# Fitting an antibody Fv to ribosomal protein bL9

The binder covers a hydrophobic helix face, a neighbouring strand and some acidic loop residues on bL9, a protein of the large ribosomal subunit. All structures and effects here come from computer prediction, not measurement.

Target: MADVQVVLLETVPDLGDIGDVRSVAAGYARNFLLPRRLAVPATRQRLDDAQFQTELQDRREENARREAQHIADMIQGVTLTIHVQVGGQGRMHGQITNRDVATALVEQHGAEIDRHLIQIDSPIRSLGRYLVPIRLAAGLEASVMLDVVEQEDEPEPVVEEEAEETDDDLGVSRLGR

Starting Fv: VH: QVQLVQSGAEVKKPGSSVKVSCKASGGTSKNPNISWVRQAPGQGLEWMGWIISRAGITNYAQKFQGRVIITADESSNTAYMELNSLKSEDTAVYYCAKIRIFLSAEGGVTIILYLDIWGQGTMVTVSS VL: DIVLTQTPLSLPVSLGDQASISCRSSQSLLGSDGYGSLHWYLQKPGQSPKLLIYKVSNRASGVPDRFSGSGSGTDFTLKISRVEAEDLGVYFCSQDYGLRPITFGAGTKLELK

Backbone model:
Amino acid sequence: MADVQVVLLETVPDLGDIGDVRSVAAGYARNFLLPRRLAVPATRQRLDDAQFQTELQDRREENARREAQHIADMIQGVTLTIHVQVGGQGRMHGQITNRDVATALVEQHGAEIDRHLIQIDSPIRSLGRYLVPIRLAAGLEASVMLDVVEQEDEPEPVVEEEAEETDDDLGVSRLGR
Amino acid sequence: QVQLVQSGAEVKKPGSSVKVSCKASGGTSKNPNISWVRQAPGQGLEWMGWIISRAGITNYAQKFQGRVIITADESSNTAYMELNSLKSEDTAVYYCAKIRIFLSAEGGVTIILYLDIWGQGTMVTVSS
Amino acid sequence: DIVLTQTPLSLPVSLGDQASISCRSSQSLLGSDGYGSLHWYLQKPGQSPKLLIYKVSNRASGVPDRFSGSGSGTDFTLKISRVEAEDLGVYFCSQDYGLRPITFGAGTKLELK
Repeated sequence: MADVQVVLLETVPDLGDIGDVRSVAAGYARNFLLPRRLAVPATRQRLDDAQFQTELQDRREENARREAQHIADMIQGVTLTIHVQVGGQGRMHGQITNRDVATALVEQHGAEIDRHLIQIDSPIRSLGRYLVPIRLAAGLEASVMLDVVEQEDEPEPVVEEEAEETDDDLGVSRLGR
Repeated sequence: QVQLVQSGAEVKKPGSSVKVSCKASGGTSKNPNISWVRQAPGQGLEWMGWIISRAGITNYAQKFQGRVIITADESSNTAYMELNSLKSEDTAVYYCAKIRIFLSAEGGVTIILYLDIWGQGTMVTVSS
Repeated sequence: DIVLTQTPLSLPVSLGDQASISCRSSQSLLGSDGYGSLHWYLQKPGQSPKLLIYKVSNRASGVPDRFSGSGSGTDFTLKISRVEAEDLGVYFCSQDYGLRPITFGAGTKLELK
């Protein structure tokens, strides 16, 4: 059983990723990998070909974007609930920051997102529902619904911030719920 | 905070199936993103697969492909792992663990998964 | 699959010692954006594993600052500046690079001399 070398054009489970060179049984290459365009023969000329290398890089980038879109769909359209203390007329003493939204995303949906990707265009200082965009990458966005509600029992002090992008310490989780 | 509570220990015969449940409770998490990891007696940790429920994505270790089915019920915040065609080598403690997903968009899209909260484990014994 | 090799497999210590555990990956775990897909878990006797360090150097909630993680590329280190009795157990490194099969190191047992 002779082995042959192939370069992968797609991720193949238990074999490798796009661009990997692998030695496989000739029958496996001939009857499975090559006909399905999962790989091509790994010749010196092909591996040295700049256009082929560009194609491999394009395939890697497209695959990464596709995977990222699946994960982004995890958060698209979800509702985040944030409990706040309000004074008269339903006004908060501070405002909802992108840090507050990032914390809620981790706590409620298990998604850790850089707070700078969370777009709060206008200050959120009152109860209600808000659509908050999240810019994941060029051409890859998600939006979440922020439901700001009044906290009921055993209120605790809310960490107040002066600016939307203040990087204050992550507060201790509220106790007494 | 969030706790993962798994179903109780099971004793099974070779060739049968087991279905272990993992319920998230005590927090605000509403979508079960769960990884399953097993540990045979005296051995290390072996990843089996995961589910990201809202995105409809499952991923299985090759060793278990075709024998393992991971599902989730969002209404009950419960994930399940079913392992079919049991063998004595499948005797192990089966853990569920909550996935935390890190997404970065700097210079490209990076996705990193790690397991921040683990269930108590479910002992599955496969014997004749 | 990416192989993680931990050394040592057993690490006898006295309380108060500094401890250092190595994890070496068969390929780079560093993404193009500089983030590392390497995590550490501690399993105390009779307990489930717990997240200790994520993304190379970030301590999980409730983890004392005597624990620190470092490394780059293929070589990673977990350090405990002053070992306490509650730190005894088995330490596992783990990787998730590229959403491929998650793998674990074989574990390092931190135990009293």

HC and LC mark the binder's heavy and light chains, each numbered sequentially; residues without a chain label belong to the target. Each mutant is built on, and compared with, the best design so far, the incumbent.

## 1. HC position 28

Problem: Does HC p.Thr28Asn gain or lose predicted affinity?

Solution: Neither. In CDR-H1, HC Thr28 hydrogen-bonds to the Glu107 backbone and rests against Gln108. Asparagine is also small and polar, but the mutant's pose is too uncertain to show whether it does the same. The incumbent stays.

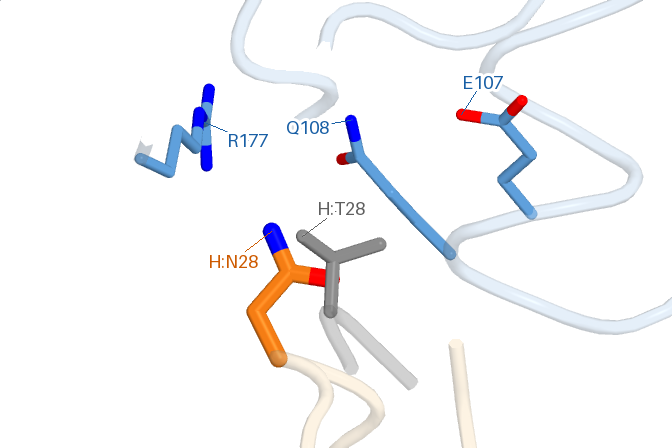
HC p.Thr28Asn near Glu107 and Gln108, with the old side chain gray, the new one orange and target residues blue. Only one of the repeated predictions is pictured each time, with dashes for its possible hydrogen bonds; the text counts only contacts that most of the models share.

## 2. HC position 31

Problem: Does HC p.Asn31Phe make a weaker binder?

Solution: Yes, it is predicted to be weaker, and is dropped. HC Asn31, in CDR-H1, hydrogen-bonds to His109. A phenyl ring cannot do that and may be too bulky, though no reliable pose confirms either explanation.

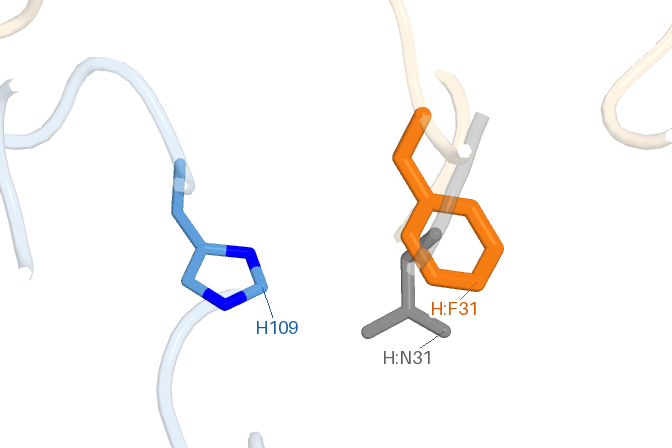
HC p.Asn31Phe beside His109.

## 3. HC positions 33 and 102, LC position 33

Problem: Would you expect HC p.Asn33Met, HC p.Phe102Tyr and LC p.Asp33Tyr to help engage the target?

Solution: Yes, they should help, and the mutant becomes the incumbent. In CDR-H1, HC Met33 packs against Met74 and Gly110, where asparagine only grazed the surface. In CDR-H3, HC Tyr102 keeps the Glu112 contact and adds a hydrogen bond to Asp114. In CDR-L1, LC Tyr33 replaces an idle aspartate, hydrogen-bonding to Thr11 and Asn63 and lying against Asp17.

Removing negative charge near an acidic surface plausibly helps, but no single change can be credited. The gain comes despite HC Lys30 and HC Asn31 losing their hydrogen bonds.

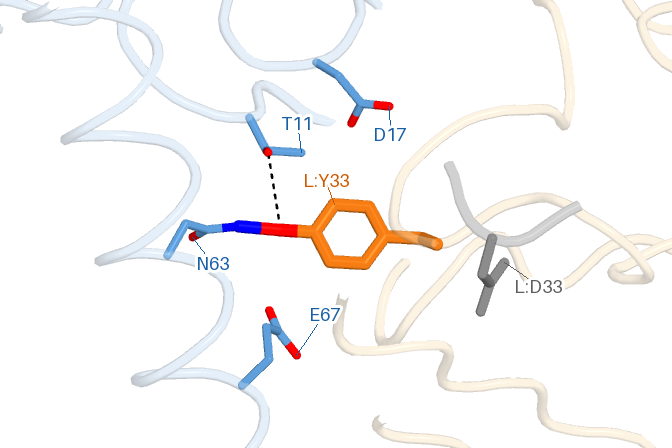
LC p.Asp33Tyr with Thr11, Asp17, Asn63 and Glu67.

## 4. HC position 103

Problem: Is HC p.Leu103Tyr a stronger or weaker binder than the incumbent?

Solution: Neither; the prediction is about on par, so the incumbent stays. In CDR-H3, leucine packs against Ile71 and Ile113 and pairs its backbone with Glu112. Tyrosine also reaches Ala68, Leu117 and Leu136, and adds hydrogen bonds to the Asp114 and Leu136 backbones. However, HC Met33 loses Met74 and Gly110, which may cancel the benefit.

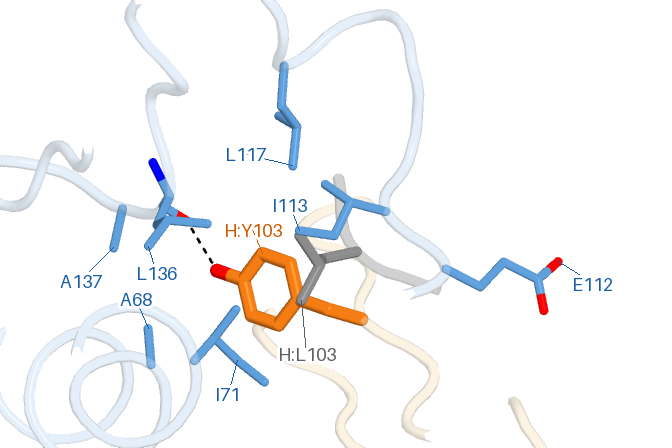
HC p.Leu103Tyr among Ala68, Ile71, Ile113, Leu117 and Leu136.

## 5. HC position 52

Problem: Does HC p.Ile52Leu gain or lose affinity?

Solution: It gains predicted affinity and is carried forward. This CDR-H2 residue merely brushes Met74 beforehand and Ile71 afterwards. Elsewhere, LC Tyr33 picks up Glu61 and loses its bond to Asn63. These contacts do not explain the gain.

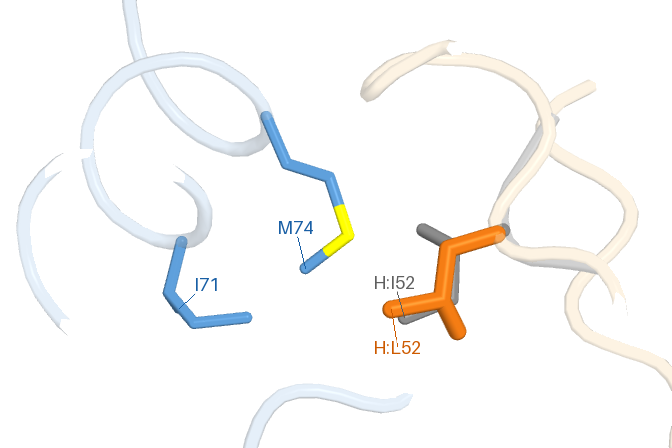
HC p.Ile52Leu near Ile71 and Met74.

## 6. HC position 101

Problem: Does HC p.Ile101Leu weaken binding?

Solution: Yes, the model expects weaker binding, so isoleucine stays. This CDR-H3 residue packs against Ile71 and Met74 while its backbone pairs with Gly110 and Glu112. Leucine keeps the pairing but loses Met74; the pose shifts, and HC Tyr102 lets go of Asp114. In this setting, moving the side chain's branch point seems to disturb the fit.

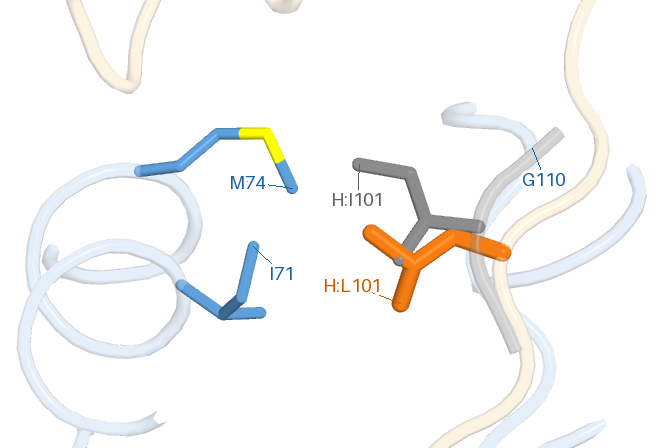
HC p.Ile101Leu with Ile71, Met74 and Gly110.

## 7. HC positions 55, 103 and 109

Problem: Would you expect HC p.Ala55Phe, HC p.Leu103Phe and HC p.Val109Asn to aid engagement?

Solution: No, they are predicted to hinder it severely, and are discarded. HC Ala55 in CDR-H2 lies against Met74; in CDR-H3, HC Leu103 meets Ile71, Ile113 and Leu136, and HC Val109 meets Ala64. The mutant has no dependable pose. Crowding at Met74 or polarity against Ala64 could be responsible; ring size at HC 103 is a less likely cause, since tyrosine fits there.

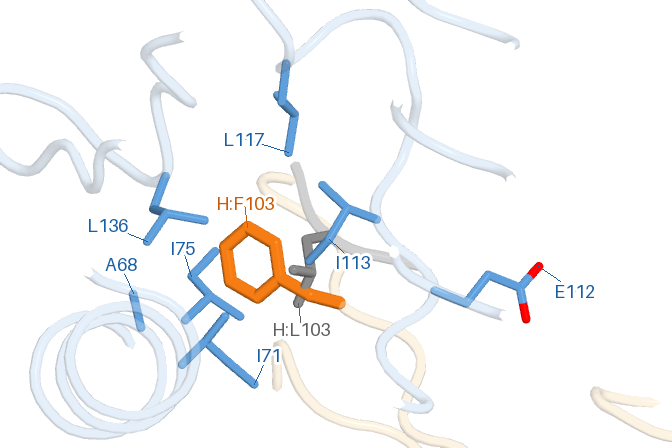
HC p.Leu103Phe amid Ile71, Ile113, Leu117 and Leu136.

## 8. HC positions 29 and 101, LC position 100

Problem: Do HC p.Ser29Tyr, HC p.Ile101Leu and LC p.Arg100Tyr give a stronger or weaker binder?

Solution: Far weaker, by prediction, so the incumbent stands. HC Ser29 in CDR-H1 hydrogen-bonds to the Gln108 backbone, HC Ile101 sits on Ile71 and Met74, and LC Arg100 in CDR-L3 forms salt bridges with Asp17 and Glu67. Tyrosine cannot replace that charge, a plausible cost, but the changes come together and the model cannot place the mutant with confidence.

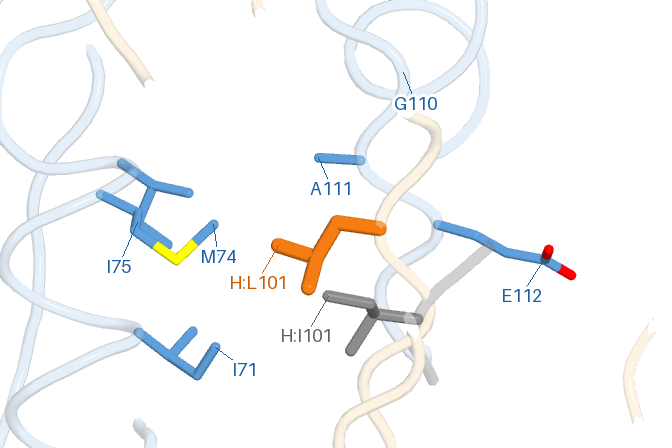
HC p.Ile101Leu near Ile71, Met74, Gly110 and Glu112.

## 9. HC positions 31 and 102

Problem: Do HC p.Asn31Gln and HC p.Tyr102Phe gain or lose affinity?

Solution: They lose predicted affinity and are not kept. HC Gln31 gives up asparagine's faint touch on Met74 and His109. HC Phe102 still meets Glu112 but, lacking a hydroxyl, no longer bonds to Asp114. The pose shifts and HC Ser29 loses its bond to Gln108. Either change could be responsible.

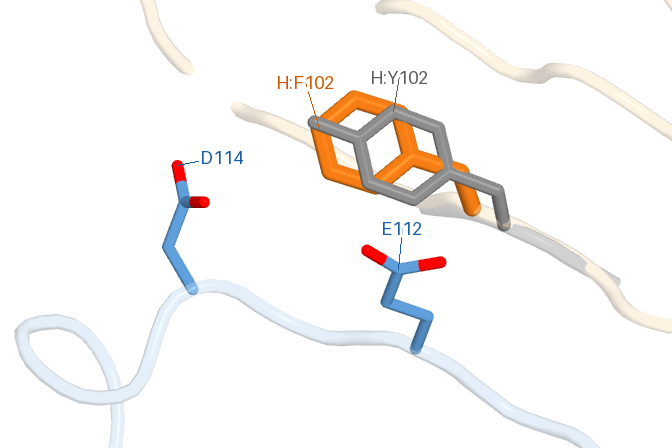
HC p.Tyr102Phe beside Glu112 and Asp114.

## 10. HC positions 55, 99 and 105

Problem: Do HC p.Ala55Leu, HC p.Ile99Tyr and HC p.Ala105Tyr make a weaker binder?

Solution: Yes, weaker in the computation, so the incumbent remains. HC Leu55 adds Asp73 to its Met74 contact. In CDR-H3, HC Tyr99 only skims Gly110, as isoleucine did, and HC Tyr105 adds Leu136 to Ala137. Yet the pose moves, detaching HC Met33 from Met74 and Gly110. The added bulk may buy local contacts at the expense of overall fit.

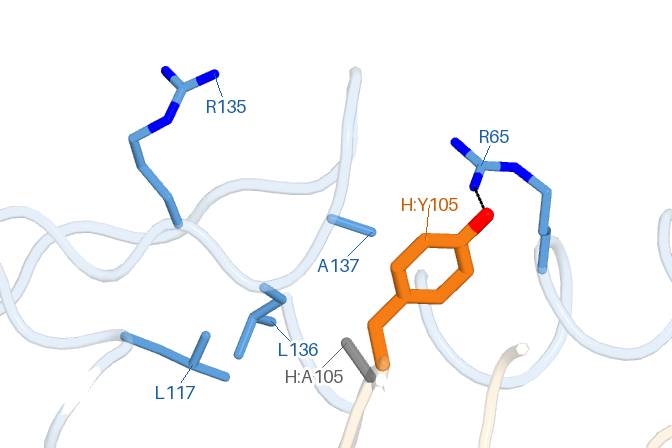
HC p.Ala105Tyr near Leu117, Leu136 and Ala137.

## 11. HC position 106

Problem: Would you expect HC p.Glu106Thr to help engagement?

Solution: No, predicted engagement seems unaffected, and glutamate stays. This CDR-H3 residue hydrogen-bonds to His116, whereas threonine only grazes Asp114. Losing the bond may be offset by removing a negative charge near Asp114, or the position may simply matter little.

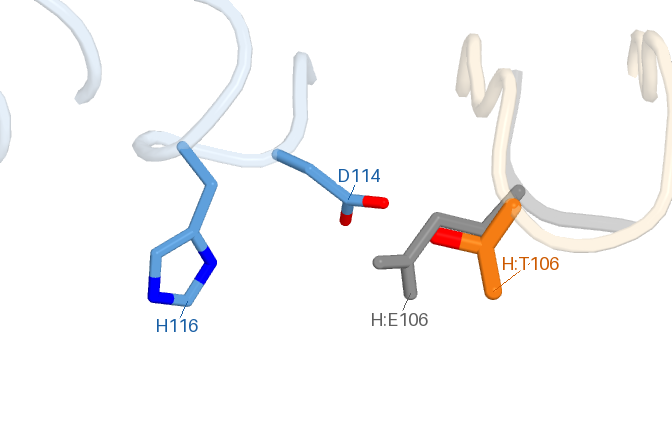
HC p.Glu106Thr with Asp114 and His116.

## 12. HC position 103

Problem: With HC Leu52 now present, is HC p.Leu103Tyr stronger or weaker than the incumbent?

Solution: It is predicted to be stronger, and takes over. Compared with leucine, tyrosine again adds packing on Ala68 and Leu117 and hydrogen bonds to the Asp114 and Leu136 backbones. HC Tyr102 loses Asp114, but this time HC Met33 gives up nothing. Only HC 52 differs from mutant 4, suggesting that the ring's value depends on how the rest of the binder sits.

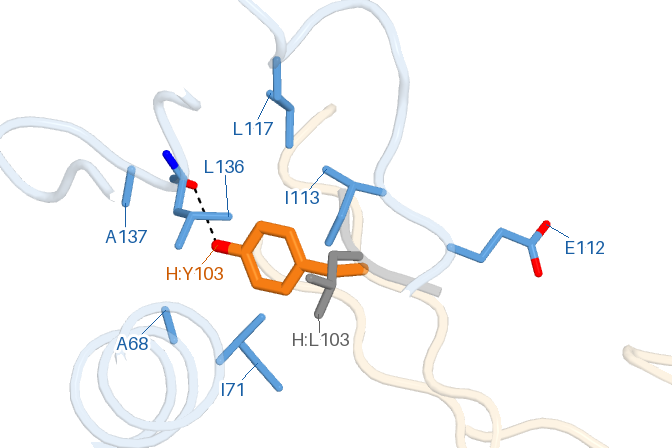
HC p.Leu103Tyr with Ala68, Ile71, Leu117 and Leu136.

## 13. HC position 109, LC position 34

Problem: Do HC p.Val109Ile and LC p.Gly34Ser gain or lose affinity?

Solution: They gain modelled affinity, and both are kept. As the pose shifts, the longer HC Ile109 extends along the helix from Ala64 to Arg65 and Ala68. LC 34, in CDR-L1, makes no lasting contact either way. Better packing is the visible explanation, but serine could also help by restraining its loop.

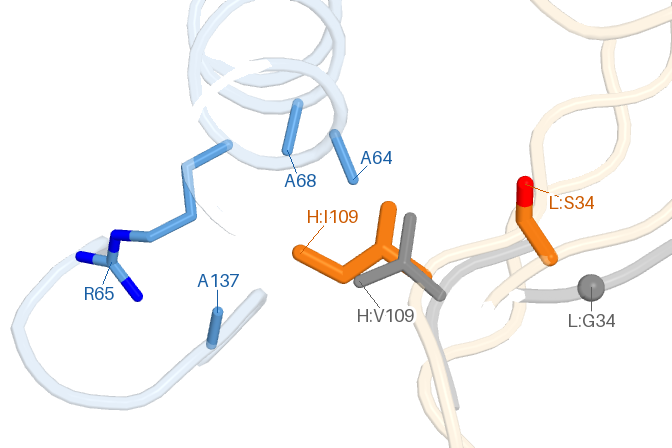
HC p.Val109Ile and LC p.Gly34Ser, with Ala64, Arg65 and Ala68.

## 14. HC positions 101 and 106, LC position 97

Problem: Do HC p.Ile101Leu, HC p.Glu106Ile and LC p.Tyr97Arg weaken binding?

Solution: No, predicted binding is equivalent, and the incumbent holds. HC Leu101 now retains both Ile71 and Met74. HC Ile106 brushes Asp114 and Leu117, where glutamate had become idle. In CDR-L3, LC Arg97 turns a slight touch on Asp17 into a salt bridge. The pose shifts and HC Ser29 loses His109, so gains and losses may balance.

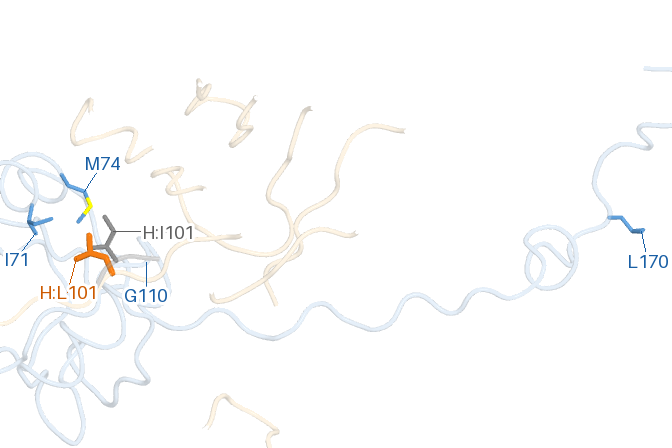
HC p.Ile101Leu with Ile71, Met74 and Gly110.

## 15. HC positions 30 and 101

Problem: Would you expect HC p.Lys30Asn and HC p.Ile101Leu to improve engagement?

Solution: No, computed engagement is about the same, so neither is adopted. HC 30, in CDR-H1, holds no steady contact before or after. Despite a shifted pose, HC Leu101 keeps Ile71, Met74 and its backbone pairing, and adds Ala111. Leucine may be tolerable when the Met74 contact survives.

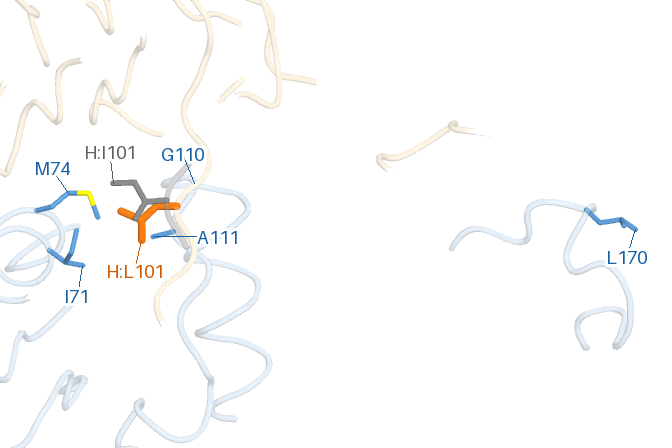
HC p.Ile101Leu near Ile71, Met74 and Ala111.

## What bL9 wants from a binder

The best design is mutant 13, predicted to bind far better than the start, with a confidently modelled interface. It carries HC p.Asn33Met, p.Ile52Leu, p.Phe102Tyr, p.Leu103Tyr and p.Val109Ile, plus LC p.Asp33Tyr and p.Gly34Ser.

Final Fv: VH: QVQLVQSGAEVKKPGSSVKVSCKASGGTSKNPMISWVRQAPGQGLEWMGWILSRAGITNYAQKFQGRVIITADESSNTAYMELNSLKSEDTAVYYCAKIRIYYSAEGGITIILYLDIWGQGTMVTVSS VL: DIVLTQTPLSLPVSLGDQASISCRSSQSLLGSYSYGSLHWYLQKPGQSPKLLIYKVSNRASGVPDRFSGSGSGTDFTLKISRVEAEDLGVYFCSQDYGLRPITFGAGTKLELK

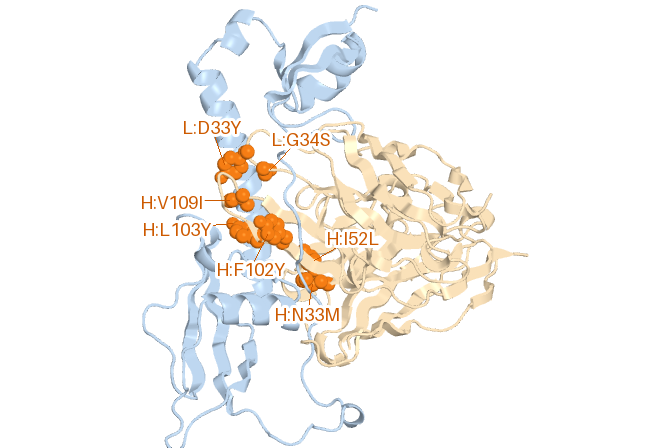
The whole final complex, target pale blue and binder pale orange, with side chains that differ from the start as orange spheres.

The predictions favor a CDR-H3 that pairs its backbone with Gly110, Glu112 and Asp114 while laying hydrophobic side chains on the helix. Isoleucine suits HC 101, 109 and 111. Tyrosine at HC 103, with leucine at HC 52, fills the space between Ile71, Leu117 and Leu136 and bonds to the backbone there. HC Met33, Arg54 and Ala55 surround Met74, and HC Tyr102 covers Glu112.

Around this core, the favored design sets LC Arg100 against Asp17, LC Lys55 against Glu112, LC Tyr33 on the helix and a small HC Ser29 beside Gln108 and His109. HC 106 appears tolerant.

The predictions disfavor phenylalanine at HC 31 and offer no reason to prefer leucine at HC 101. Bulk at HC 29, 55, 99 or 105, asparagine at HC 109 and loss of the LC 100 charge also warrant caution, though each appears only alongside other changes.